The target is a response regulator from Caulobacterales. Its binding site is a largely helical surface where nonpolar and acidic side chains lie beside a strand tryptophan.

Target sequence: MGWALGRHVLIIEDEALISIEIEALLSDQGFESFDWATSPRQALQCAKDHRPDLITADLRILDGTGLEAVDAILAEMADIPVVFVTANSDMLNGQSQFPVVTKPIMPAQLTAACQRVCQQAGV

Starting minibinder, 88 residues: SVHIARKMVDILERRVDAAASTPEGPVLVDRFAELIETFEEQARQGEREIARDEAPEPNAPEIVEEMWPLIEEAKRRLERLKAYVASQ

Computed backbone of the complex, before any changes:
């Protein structure tokens, strides 16, 4: 059973090139369902409309932070796997409970991080 | 690469419908325009490398030749997104 099969991804990122890059890489792993969000408000709305099985999130985004977005989503829909994908890992101050993939994105690094959090969640 | 460009066109088409009805539509138009400009510059850089015999791959001419129709298709889809956004 593929670890990505049948899973919905919410990509929280305000740069369209990075969003497409993440979607393309995860599509190659078997994910077939994606939403993009560019702000914490949009991210929460997307998650309410279609609960994600995986969230990838940049930290600095439009009108807020990816931490804000993830916190809001997890407050309502606990137990969603998260991977941060960011150039701003210092905003986490060494305190993230979720893997961090630094930009520029290394495909194998993103794939391994996403696989790890999804497998730890029993998917 | 041609793989990413093909995915870009498919993704843009799917996103046209989603973006047209949200407050973020105009922001997405600008972001997609930047993306298309990025792919245009990549294609032009490939052309310069081919002309200077500095291309990193032996199939670089085929890659660049395949990118241009995809870039032009993405531009057409962006114009449709602009029209949806403007009609609101």
């Amino acid at each position: 059973m593929g670890w990505a099969l049948g899973r919905h991804v919410l990509i929280i990122e305000d740069e369209a090139l990075i969003s497409i890059e993440i979607e393309a890489l995860l599509s190659d792993q078997g994910f077939e369902s994606f939403d993009w969000a560019t702000s914490p408000r949009q991210a929460l709305q997307c998650a309410k409309d279609h609960r994600p099985d995986l969230i990838t999130a940049d930290l600095r985004i439009l009108d807020g932070t990816g931490l804000e977005a993830v916190d809001a989503i997890l407050a309502e829909m606990a137990d969603i796997p998260v991977v941060f994908v960011t150039a701003n890992s210092d905003m986490l101050n060494g305190q993230s409970q979720f893997p961090v993939v630094t930009k520029p994105i290394m495909p194998a690094q993103l794939t391994a991080a996403c696989q790890r959090v999804c497998q730890q969640a029993g998917v | 690469s041609v793989h990413i460009a093909r995915k870009m066109v498919d993704i843009l088409e799917r996103r046209v419908d989603a973006a047209a009805s949200t407050p973020e539509g105009p922001v997405l138009v600008d972001r997609f325009a930047e993306l298309i400009e990025t792919f245009e510059e990549q294609a032009r850089q490939g052309e310069r490398e081919i002309a200077r015999d500095e291309a990193p791959e032996p199939n670089a001419p085929e890659i660049v030749e395949e990118m241009w129709p995809l870039i032009e298709e993405a531009k057409r889809r962006l114009e449709r997104l602009k029209a949806y956004v403007a009609s609101q």

The site comprises the target's helical A16, L17, S19, I20, E21, E23, A24, L25, S27 and D28, together with W36 on the strand. The binder meets it with helices 1 and 2. All structures and effects described here are computed, not measured.

Mutant 1 combines I11W and L35F, and predicted affinity decreases. In the starting binder, I11 on helix 1 rests against target I20 and E23, and L35 on helix 2 against target L17 and I20. The mutant has no reliably modelled binding mode, suggesting that one or both rings are too bulky.

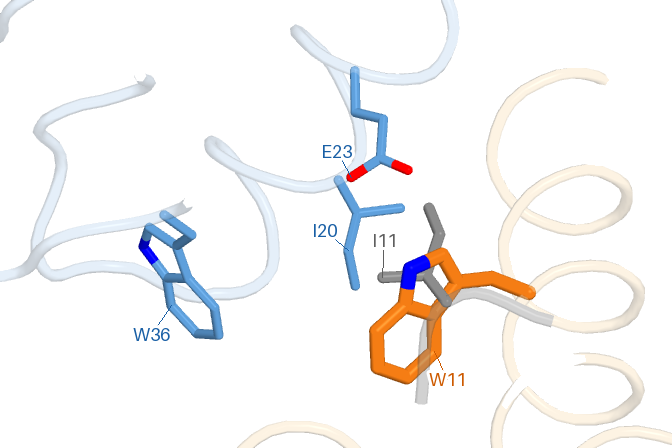
Binder I11W near target I20, E23 and W36, with the old side chain gray, the new one orange and target residues blue. These views use one predicted model apiece and draw its polar contacts as dashes; a bond that most other predictions lack is treated as absent in the text.

Mutant 2, R14M with R15V, is disfavored by the calculation. Both helix 1 arginines form salt bridges with target E23, and R15 also lies against target W36. Methionine and valine cannot pair with a carboxylate, which may explain why the binder's placement becomes uncertain.

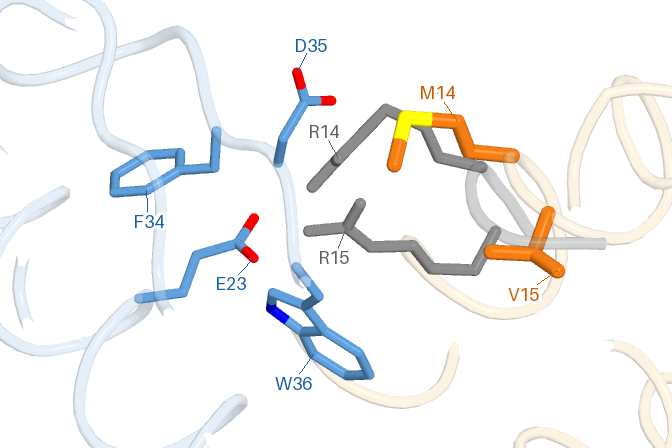
Binder R14M and R15V, overlaid on the earlier pose, near target E23 and W36.

With K7N and R31E in mutant 3, predicted affinity falls. Originally, K7 on helix 1 touches target A24, and R31 on helix 2 hydrogen-bonds to the backbone of target D14. No dependable complex emerges. Asparagine has less reach than lysine, and glutamate brings negative charge toward an acidic surface, so either could contribute.

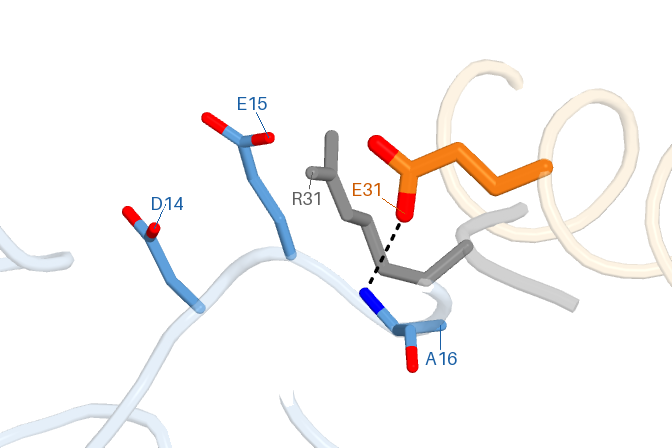
Binder R31E beside target D14, E15 and A16.

Mutant 4 carries I11Y and L35I and is expected to reduce affinity. Both original side chains meet target I20, while their replacements cannot be placed with confidence. Tyrosine adds bulk and isoleucine branches closer to the backbone than leucine, so shape may matter as well as nonpolar character.

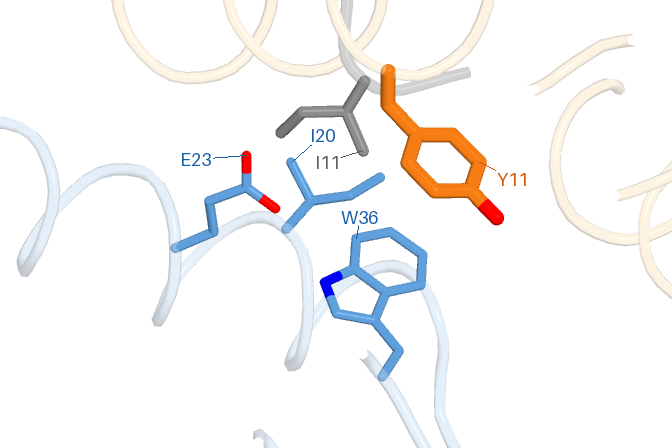
Binder I11Y with target I20, E23 and W36.

In mutant 5, R15F and L35W are computed to be unfavorable. Phenylalanine gives up the charge that pairs with target E23, and tryptophan puts a large ring where leucine meets target L17 and I20. The binding geometry is unresolved, leaving lost charge pairing and crowding as plausible causes.

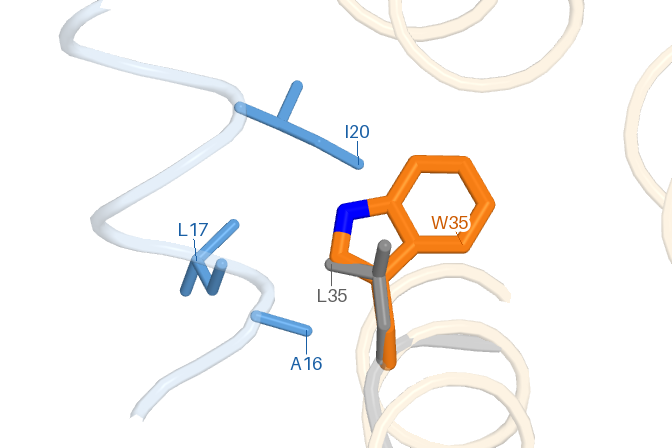
Binder L35W, overlaid on the earlier pose, near target A16, L17 and I20.

Mutant 6 pairs R15I with E24T, and predicted affinity decreases. The substitutions remove the arginine that bridges to target E23 and shorten a helix 2 side chain that touches target Q42. No clear docking arrangement remains, possibly owing to the missing salt bridge.

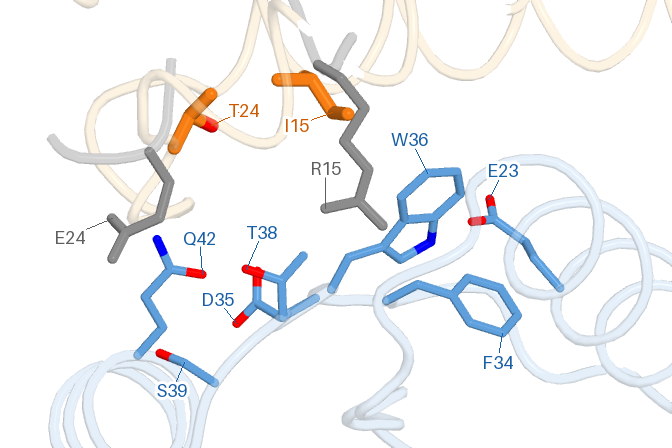
Binder R15I and E24T near target E23, W36 and Q42.

For mutant 7, E24L with R31Y, predicted affinity is essentially unchanged. Binder L24 only grazes target Q42, and Y31 loses the hydrogen bond to target D14 without finding a lasting partner. The binder shifts, bringing its I4, K7 and M8 against target L25, D28 and L17, respectively, while its F32 leaves target W36 and its L35 leaves target I20. Gains and losses appear to balance, and neither substitution is kept.

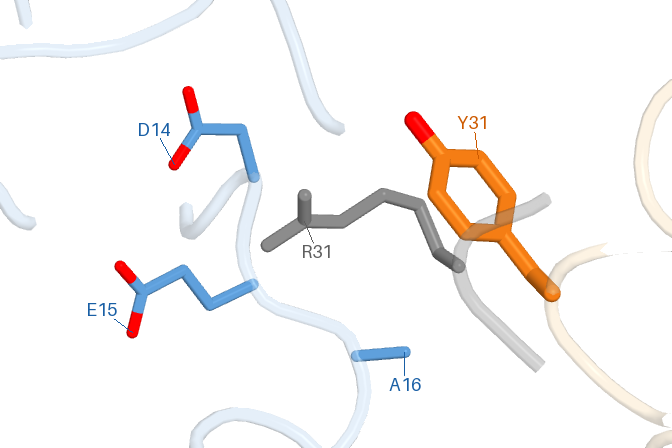
Binder R31Y beside target D14, E15 and A16.

Mutant 8 carries R15V alone and is disfavored by the calculation. Valine lacks the charge and length with which arginine engages target E23 and W36, and the modelled complex becomes unreliable. This isolates a contribution from binder R15 that the neighboring R14 apparently cannot supply.

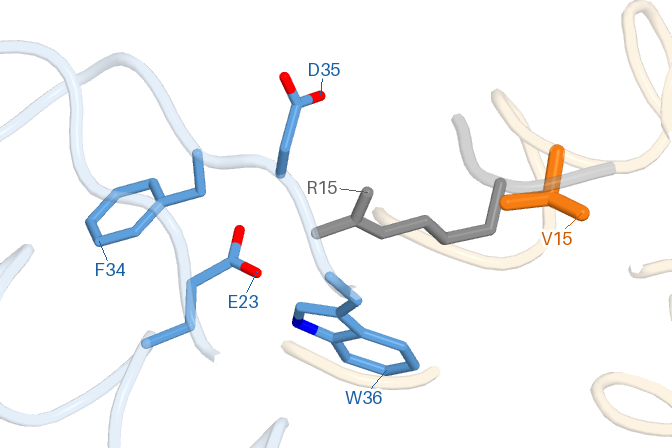
Binder R15V, overlaid on the earlier pose, near target E23 and W36.

Mutant 9, I11Y with R31H, is expected to reduce affinity. A ring replaces the isoleucine lying on target I20 and E23, and histidine may be too short to reach the backbone of target D14. The new contacts cannot be established. The starting sequence remains the best design so far.

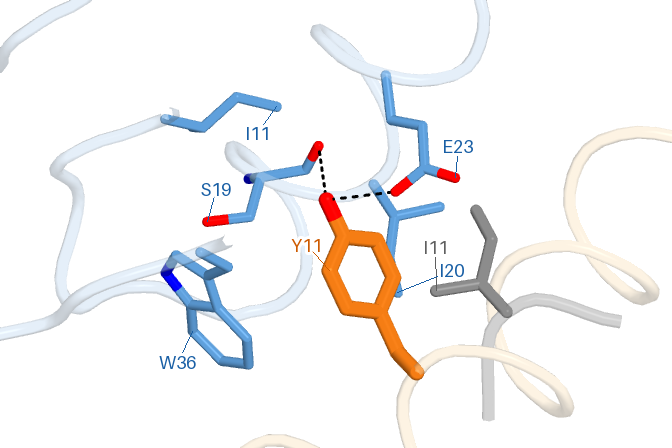
Binder I11Y among the target's I11, S19, I20, E23 and W36.

Mutant 10 combines K7L and V27E, and predicted affinity rises. Binder L7 keeps the contact with target A24 and adds target I20, although binder H3 loses its hydrogen bond to target D28. Position 27 on helix 2 makes no persistent target contact before or after. Added nonpolar packing is a possible cause, but the two effects are not separated. Both substitutions are carried forward in the best design so far.

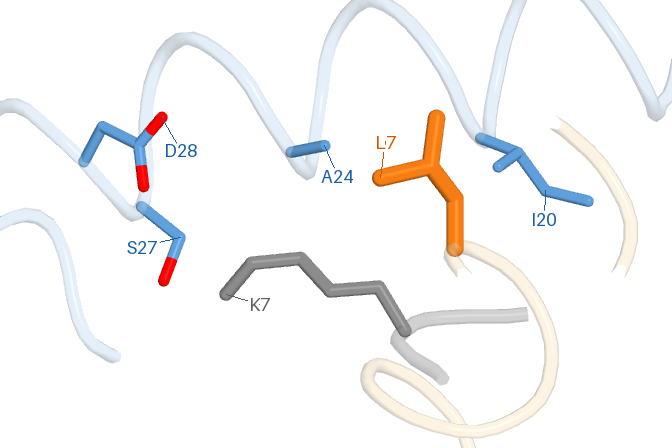
Binder K7L with target I20, A24, S27 and D28.

On this background, mutant 11 adds M8W and R14Q, and predicted affinity falls sharply. Binder M8 on helix 1 sits against target I20, and R14 pairs with target E23. The mutant finds no well-defined position, perhaps because tryptophan crowds the interface, because neutral glutamine cannot keep the salt bridge, or both.

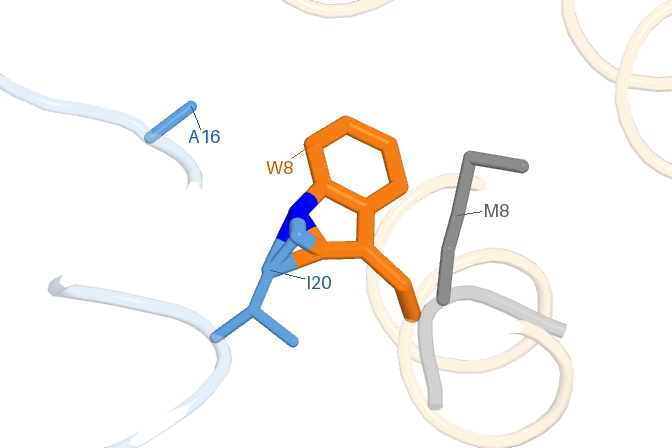
Binder M8W beside target A16 and I20.

Mutant 12, R15Q, is computed to be strongly unfavorable. The arginine's salt bridge to target E23 is removed, and the binder can no longer be placed reliably. Since neither polar glutamine nor nonpolar valine stands in for arginine, this position probably depends on positive charge, reach or both.

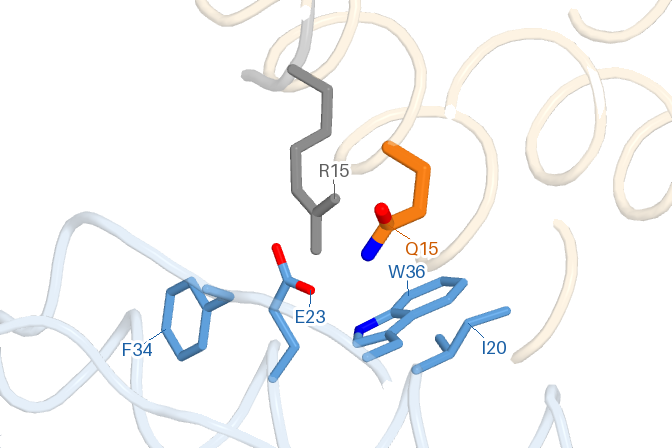
Binder R15Q, overlaid on the earlier pose, near target I20, E23, F34 and W36.

With I11Y and R31S in mutant 13, predicted affinity decreases greatly. In the best design so far, binder R31 lies against target A16 and W36 and hydrogen-bonds to target S19, while binder I11 still meets target I20 and E23. The mutant's geometry is uncertain. Every variant containing I11Y is disfavored, which points to the ring, although it is never tested alone.

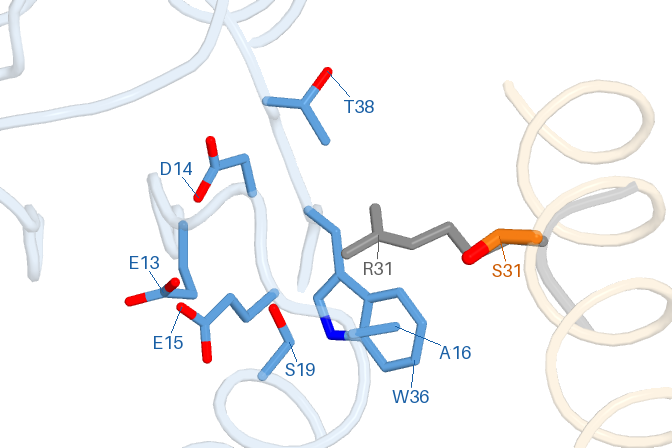
Binder R31S, overlaid on the earlier pose, near target D14, A16, S19 and W36.

Mutant 14 combines the reversion L7K with R31T, and predicted affinity increases greatly. Binder position 7 trades target I20 and A24 for D28, whose charge suits lysine. T31 only brushes target A16, giving up the arginine's other contacts. The binder shifts so that its I4 meets target L25 and D28 and its M8 meets target E21, while its F32 leaves target W36 and its L35 leaves target A16 and I20. The smaller residue may let helix 1 settle more favorably, though neither substitution is isolated. This becomes the best design so far, retaining V27E.

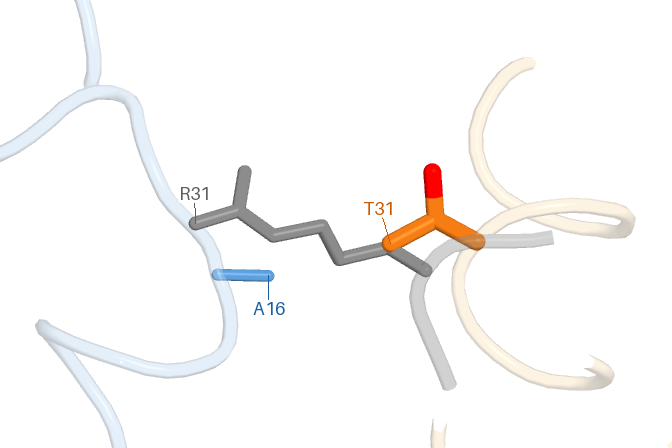
Binder R31T beside target A16, with the earlier binder overlaid on the new pose.

Mutant 15, E24Q, leaves predicted affinity about the same. Glutamate and glutamine both merely skim target Q42, so charge at this peripheral binder position seems to matter little. The substitution is not retained.

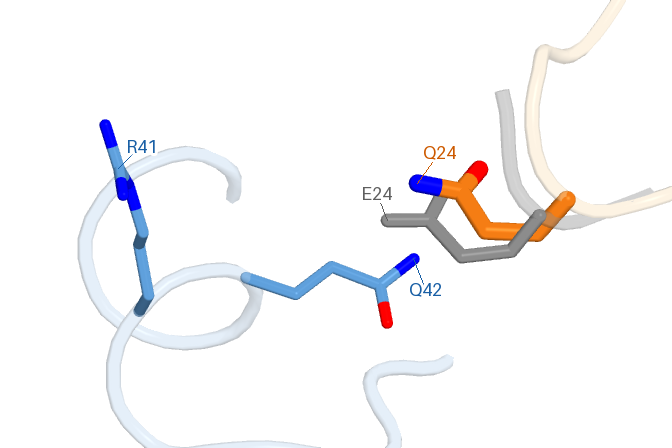
Binder E24Q near target R41 and Q42.

Mutant 16, L12A, is expected to enhance affinity. Leucine at this helix 1 position rests on target I20, which alanine scarcely reaches. Elsewhere, binder K7 gains contact with target A24, and binder T31 with target A16 and L17. Trimming the side chain may allow both helices to sit more closely, and the substitution is kept.

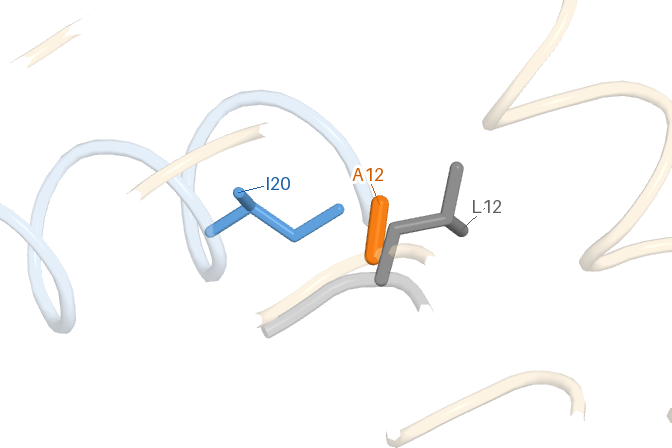
Binder L12A beside target I20.

The best design overall is mutant 16, which differs from the start by L12A, V27E and R31T. Its interface is confidently modelled, and its predicted affinity is far higher than that of the starting design.

Final sequence: SVHIARKMVDIAERRVDAAASTPEGPELVDTFAELIETFEEQARQGEREIARDEAPEPNAPEIVEEMWPLIEEAKRRLERLKAYVASQ

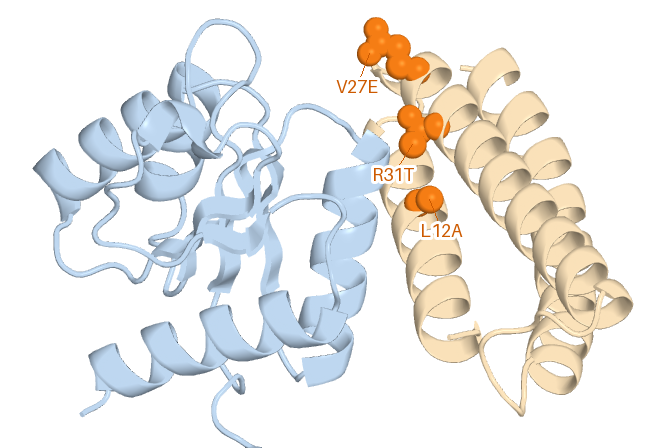
The final complex, with the target pale blue, the binder pale orange and side chains that differ from the start as orange spheres.

The predictions favor a binder that covers the target's nonpolar patch with aliphatic side chains and meets the nearby acids with basic or hydrogen-bonding ones. Helix 1 carries most of the interface. Its M8 and I11 lie on target I20, its I4 on target L25 and D28, and its K7 along target A24, S27 and D28, while its H3 hydrogen-bonds to target D28. Binder R14 and R15 form salt bridges with target E23. R15, which also engages target S19, I20 and W36, is the best-supported requirement. From helix 2, L28 meets target W36, and T31, E34 and L35 gather around target L17.

The calculation prefers a small alanine at binder position 12 and, alongside K7, threonine at 31, although the S31 variant shows that small size is no guarantee. Binder position 24 appears tolerant, and the contacts do not explain any role for E27. The predictions argue against removing the charge at binder position 15 and, on evidence from paired substitutions only, against neutral residues at 14 or aromatic rings at 8, 11 and 35.